# Substitutions in a minibinder against the Mb1389c GGDEF domain

The target is the GGDEF domain of the uncharacterized Mycobacterium bovis protein Mb1389c.

Target sequence: GPVAALFLDLDRLKAINDYLGHAAGDQFIHVFAQRIGDALVGESLIARLGGDEFVLIPASPMSADAAQPLAERLRDQLKDHVAIGGEVLTRTVSIGVASGTPGQHTPSDLLRRADQAALAAKHAGGDSVAIFTA

Starting binder sequence: EEFTEDDLMFTIEMLGAIIYEAKERGDLNAEEVKEFIRDTARFLARFSPAYTLEEYIDLLQGYFRELAQ

Predicted structure:
Amino acid sequence: GPVAALFLDLDRLKAINDYLGHAAGDQFIHVFAQRIGDALVGESLIARLGGDEFVLIPASPMSADAAQPLAERLRDQLKDHVAIGGEVLTRTVSIGVASGTPGQHTPSDLLRRADQAALAAKHAGGDSVAIFTA
Amino acid sequence: EEFTEDDLMFTIEMLGAIIYEAKERGDLNAEEVKEFIRDTARFLARFSPAYTLEEYIDLLQGYFRELAQ
Repeated sequence: GPVAALFLDLDRLKAINDYLGHAAGDQFIHVFAQRIGDALVGESLIARLGGDEFVLIPASPMSADAAQPLAERLRDQLKDHVAIGGEVLTRTVSIGVASGTPGQHTPSDLLRRADQAALAAKHAGGDSVAIFTA
Repeated sequence: EEFTEDDLMFTIEMLGAIIYEAKERGDLNAEEVKEFIRDTARFLARFSPAYTLEEYIDLLQGYFRELAQ
């Protein structure tokens, strides 16, 4: 069946680095990664690309449309407050979703499509889920 | 429903590509790549017992090296 990929990009991390320093930004990313893991509860494979980018792959076959509720749940759950350096901060995430079928799509094309969808979500103002359309 | 073997191999190839891209961006050094591969393999072995931990490590390393040519 189809394999889905979700590309997550943290919105406006540079502002945290600029305001509170890179150590605070690193701490924010660490909390963010922990929350992604908690939210998935063993149902998705998580790959951190470094920095503020993550790729999630559901551990069961699903189309991009079927993965949208998971993406929306993650977006909503990741908005929560983070206490860093004497500050309470909230950030949002832009999520791109794509799916591919073995034998019809390559893994690299799937990743590229999910990344493009995440970029579209970011350009639309962030804090959103976009599904790749050809 | 459960992954077919084709779905699993497609997923492993995608994870290998993700690791390669992270290294090419400078987001992971060589030691971090090794740790990431082992952590990913550990997760896969627990989640999908079609392969052993060492088999997942070998598969991920193989796809990573293939991309690095």

All structures and binding effects here are model predictions, and experiments might show something different.

## 1. A17Y/F47S

The substitutions fall in binder helices 1 and 2, respectively. The starting parent has no reliable placement on the target, so neither old residue has assignable contacts. Computed binding is about the same, and the parent stays. Y17 lies against target S108 and L111, while S47 grazes target A59, contacts that bring no evident net benefit.

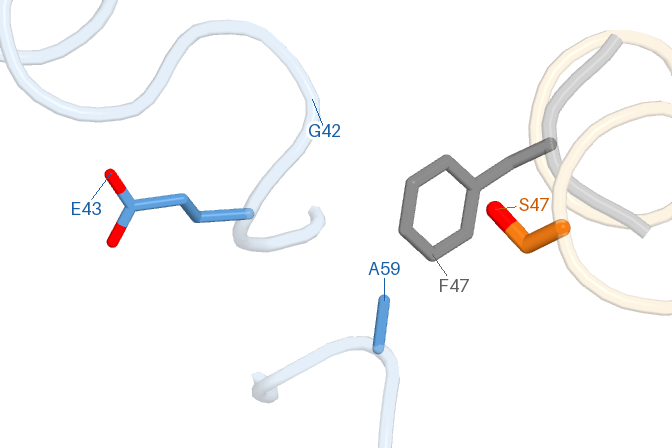
F47S near target G42, E43 and A59, with the old side chain gray, the new one orange and target residues blue. Only one of the repeated predictions is pictured each time, with dashes for its possible hydrogen bonds; the discussion ignores those that don't recur across predictions.

## 2. M14V/L44M

Binder M14 in helix 1 and L44 in helix 2, both without defined partners, become other hydrophobic residues. Predicted binding hardly moves, and neither substitution is kept. This variant also lacks a dependable placement, leaving no contacts to interpret.

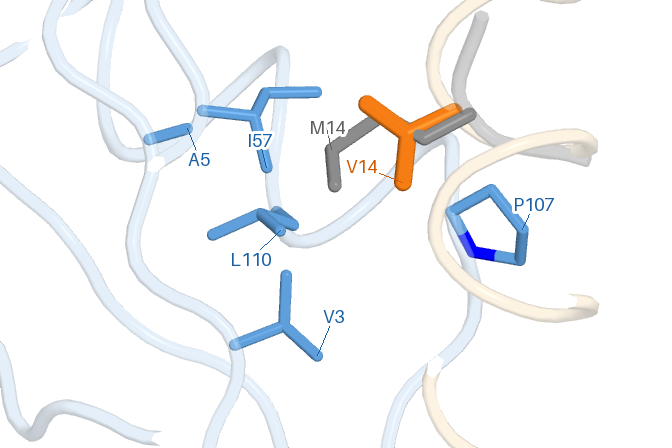
M14V with target V3, A5, I57, P107 and L110.

## 3. D7Q/M14L

Binder D7 and M14, both in helix 1, have no established contacts in the parent. The pair is predicted to boost binding greatly, and this variant becomes the parent. Q7 hydrogen-bonds to the backbone of target G1 and rests against V3, P61 and P102; L14 meets target I57 and P107. Removing a charge beside nonpolar residues may help, as may leucine's shape, but their contributions cannot be separated.

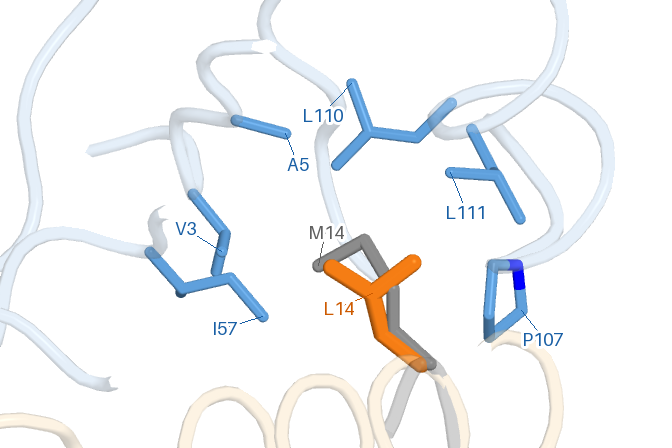
M14L among target V3, A5, I57, P107, L110 and L111.

## 4. E1V/Q7I

E1, in the binder's N-terminal loop, brushes target S60 and P61, while Q7 bonds to target G1. Computed binding goes down, so the parent stands. V1 contacts target A59, and I7 retains target P61 and P102 but cannot form the side-chain hydrogen bond. That loss is a plausible cause, although binder F3 also loses its packing against target S60 and P61.

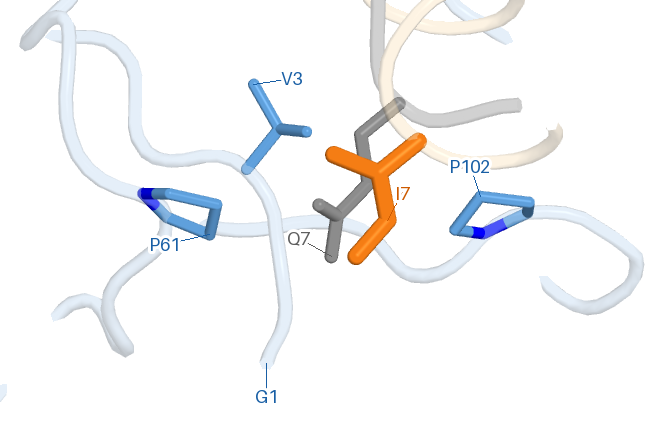
Q7I beside target G1, V3, P61 and P102.

## 5. T11V/E21N

In binder helix 1, T11 lightly touches target V3, L45 and I57, and E21 leans on target L49. The variant leaves predicted binding essentially level and is set aside. V11 sits more firmly against target V3 and I57, whereas N21 only skims target L111. A gain may offset a loss, or both may matter little.

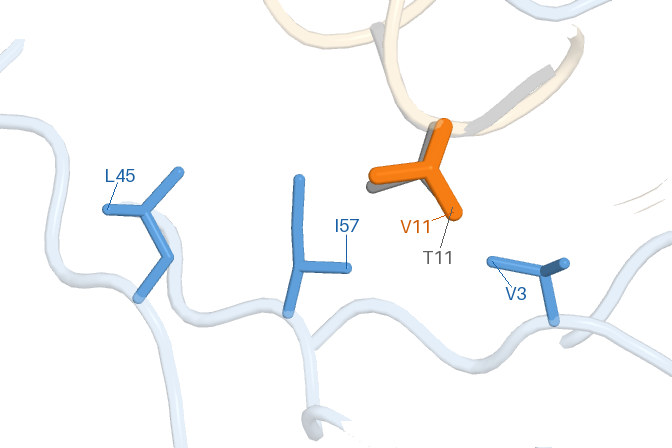
T11V with target V3, L45 and I57.

## 6. F36R/F47V

In binder helix 2, F36 has no lasting target contact and F47 rests on target A59. Computed binding goes up, and both substitutions carry forward. R36 hydrogen-bonds to the backbone of target R48, while the smaller V47 still reaches target A59. The added bond is a reasonable explanation, though neither substitution is tested alone.

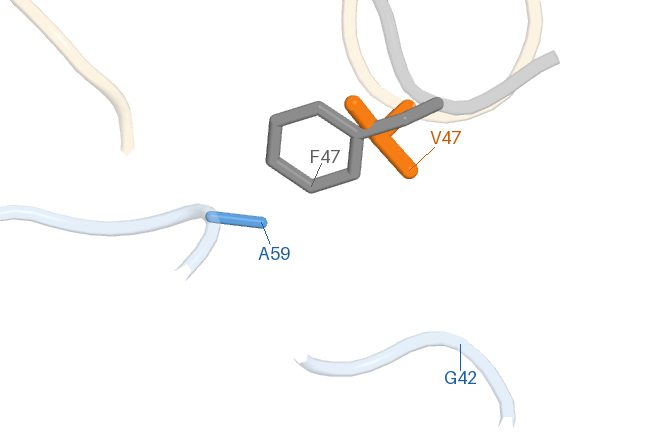
F47V near target G42 and A59.

## 7. Q7T/I18W

Binder Q7 bonds to target G1, and I18, in helix 1, nestles among target A47, L49, V55 and L111. This combination is predicted to diminish binding sharply and is dropped. The binder no longer has a reliable placement. Tryptophan may be too large for the space around position 18, and threonine too short to reach the target backbone.

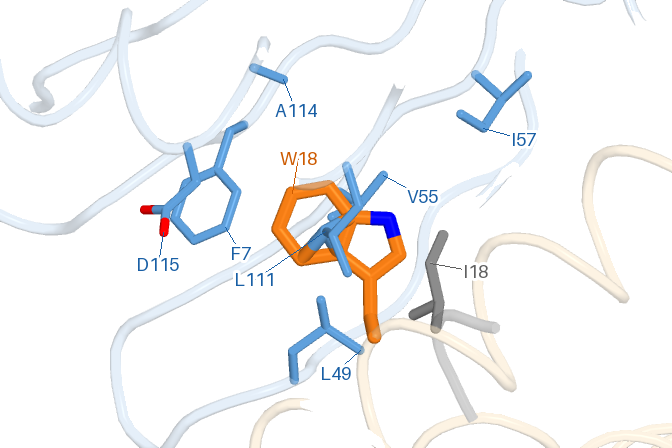
I18W among target F7, L49, V55, I57, L111, A114 and D115.

## 8. E1Y/F3I

In the binder's N-terminal loop, E1 contacts target P61 and F3 spans target A59, S60 and P61. Computed binding goes down, leaving the parent in place. Y1 meets target S60, and I3 keeps only target P61. Farther away, binder I18 and A22 lose their packing with target L49, while binder D27 gains a hydrogen bond to the target G50 backbone. The lost packing may outweigh that bond.

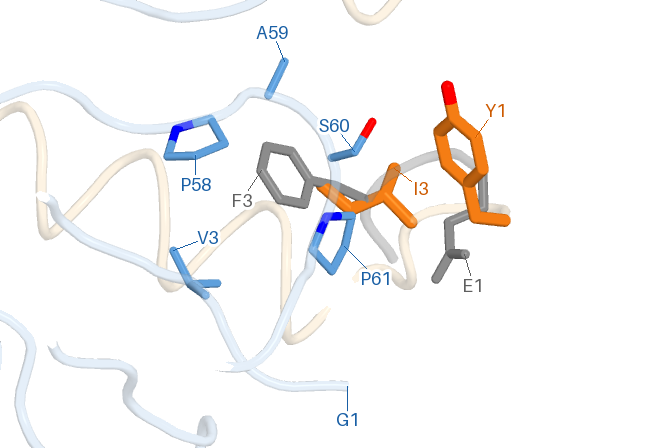
E1Y/F3I with target G1, V3, P58, A59, S60 and P61.

## 9. E1L/A22M

Binder E1 lies against target P61, and A22, in helix 1, against target L49. The substitutions are predicted to diminish binding and are not retained. L1 keeps the same partner, M22 adds target R48, and binder R25 forms a salt bridge with target D115. However, binder D6, F10 and L15 lose packing with target P102, H105 and I57, respectively, suggesting a less favorable seating of helix 1.

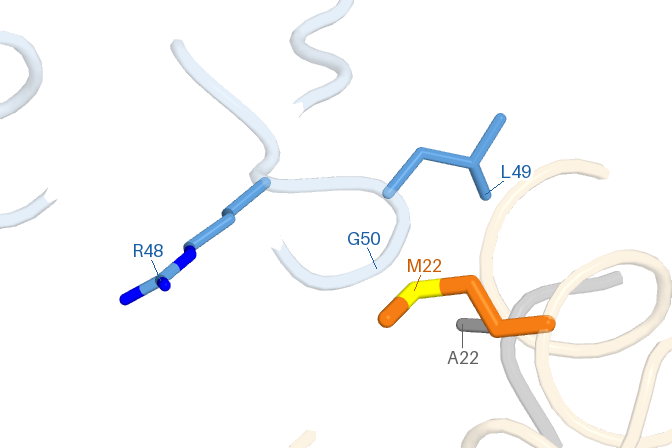
A22M beside target R48, L49 and G50.

## 10. A17L/F43Q

Binder A17 only grazes target S108 and L111, while F43, in helix 2, covers target S44 and L45. Computed binding goes up substantially, making this the parent. L17 fits against target helix residues P107, S108 and L111. Q43 lies along target strand residues L45 and I46, hydrogen-bonding to the latter's backbone. Leucine probably fills space that alanine leaves open, though either substitution could contribute.

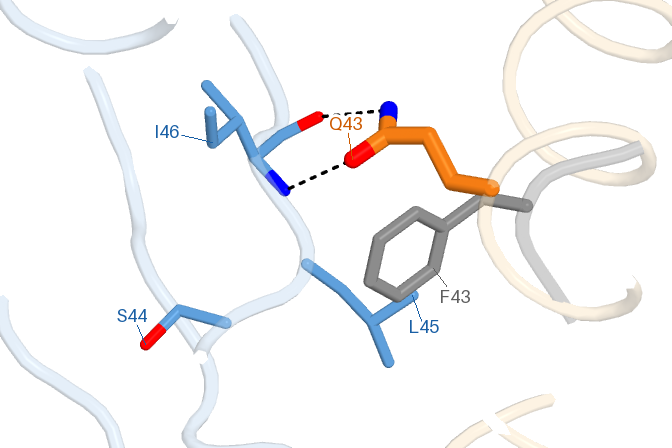
F43Q alongside target S44, L45 and I46.

## 11. A22I/Q43W

Binder A22 now makes only glancing contact with target R48 and L49, and Q43 bonds to target I46. Predicted binding shows little change, so the parent remains. I22 settles against target R48 and L49. W43 bonds to the target E43 backbone and spreads over S44, L45, P58 and A59. Binder Q7, L14 and L15 each lose some packing, which may cancel the gains.

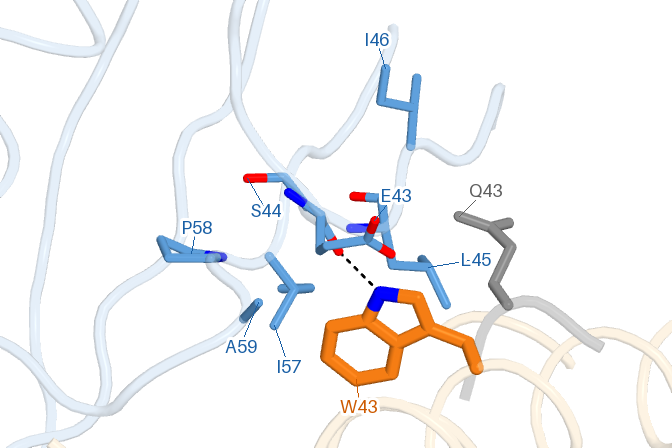
Q43W with target E43 through I46 and I57 through A59.

## 12. E1S/F3P

Binder E1 skims target S60 and P61, while F3 lies across target A59 through P61. Computed binding holds roughly steady, and neither substitution is adopted. The backbone of S1 hydrogen-bonds to target S60, and P3 retains target P61. The bond may compensate for reduced packing, or this end of the binder may simply be tolerant.

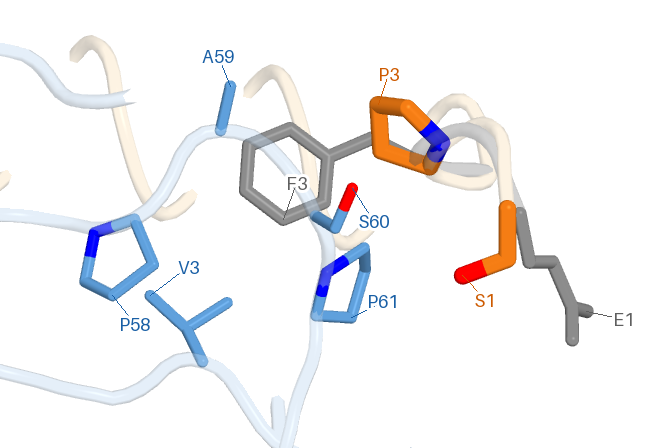
E1S/F3P near target V3 and P58 through P61.

## 13. F3L/T11V

Binder F3 contacts target A59 through P61, and T11 sits loosely by target V3, L45 and I57. The result is a near tie in predicted binding, and the parent is kept. L3 preserves the loop contacts, suggesting that an aromatic ring is unnecessary. V11 again engages target V3 and I57 without evident benefit, perhaps because binder L14 and Q43 lose some packing.

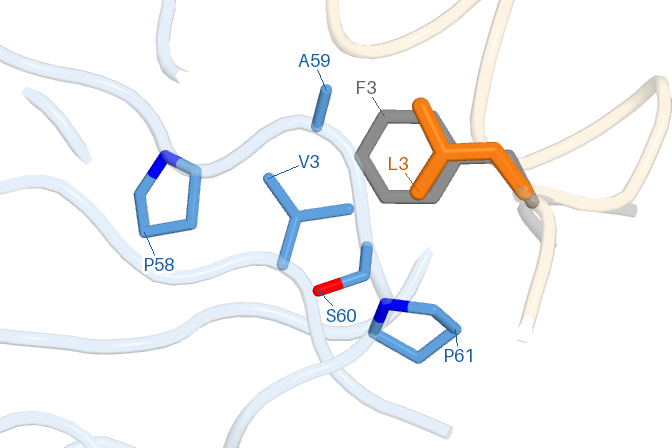
F3L beside target V3 and P58 through P61.

## 14. Q43L/V47S

Binder Q43 bonds to the target I46 backbone, and V47 touches target L45 and A59. There is no appreciable shift in computed binding, and the parent stays. L43 loses the hydrogen bond, and both new side chains only brush the target. This tolerance suggests that the parent's contacts at these positions are dispensable.

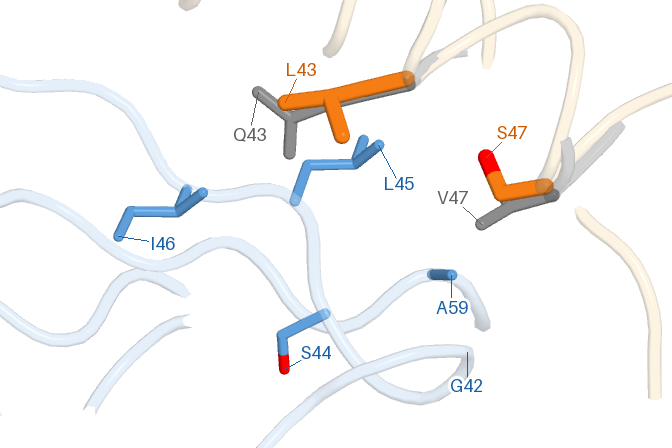
Q43L/V47S with target G42, S44, L45, I46 and A59.

## 15. Q7I/I18Y

Binder Q7 bonds to target G1, while I18 occupies the patch formed by target A47, L49, V55 and L111. Computed binding goes down steeply, and the variant is discarded. I7 keeps its packing but lacks the bond. Y18 hydrogen-bonds to the backbones of target L49 and V55, yet binder L15 loses packing with target L45 and I57, and binder R25 loses its salt bridge to target E53. Binder R36 also approaches the like-charged target R48. The bulky ring may displace helix 1, although its effect is not isolated.

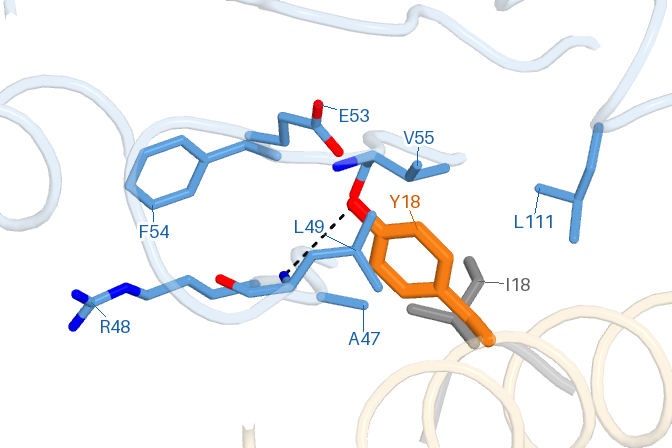
I18Y among target A47, R48, L49, E53, F54, V55 and L111.

## What the target wants from a binder

The best design is variant 10, which carries D7Q/M14L/A17L/F36R/F43Q/F47V. It has a confidently modelled interface and is predicted to bind far better than the start.

Final binder sequence: EEFTEDQLMFTIELLGLIIYEAKERGDLNAEEVKERIRDTARQLARVSPAYTLEEYIDLLQGYFRELAQ

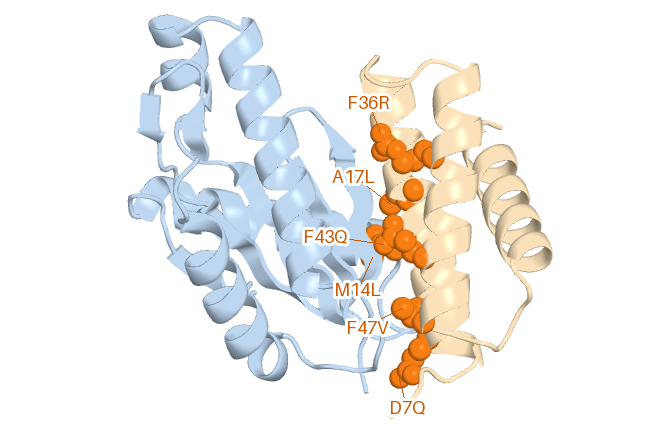
The final complex, with the target pale blue, the binder pale orange and side chains that differ from the start as orange spheres.

The predictions favor medium-sized aliphatic side chains along binder helix 1. There, L14, L15, L17 and I18, together with the aromatic F10, cover a nonpolar target surface that includes L45, V55, I57, P107, L110 and L111. Polar contacts border this core: binder Q7 and R36 reach the backbones of target G1 and R48, and binder R25 pairs with target E53.

Binder positions 3, 11, 43 and 47 appear more flexible. Position 3 accepts leucine or proline, 11 accepts valine, 43 accepts leucine or tryptophan, and 47 accepts serine.

The predictions disfavor variants with a large aromatic at binder position 18, a replacement for glutamine at 7, or a hydrophobic residue at 1, though all of this evidence comes from paired substitutions. New contacts are not expected to help when they come at the expense of helix 1 packing.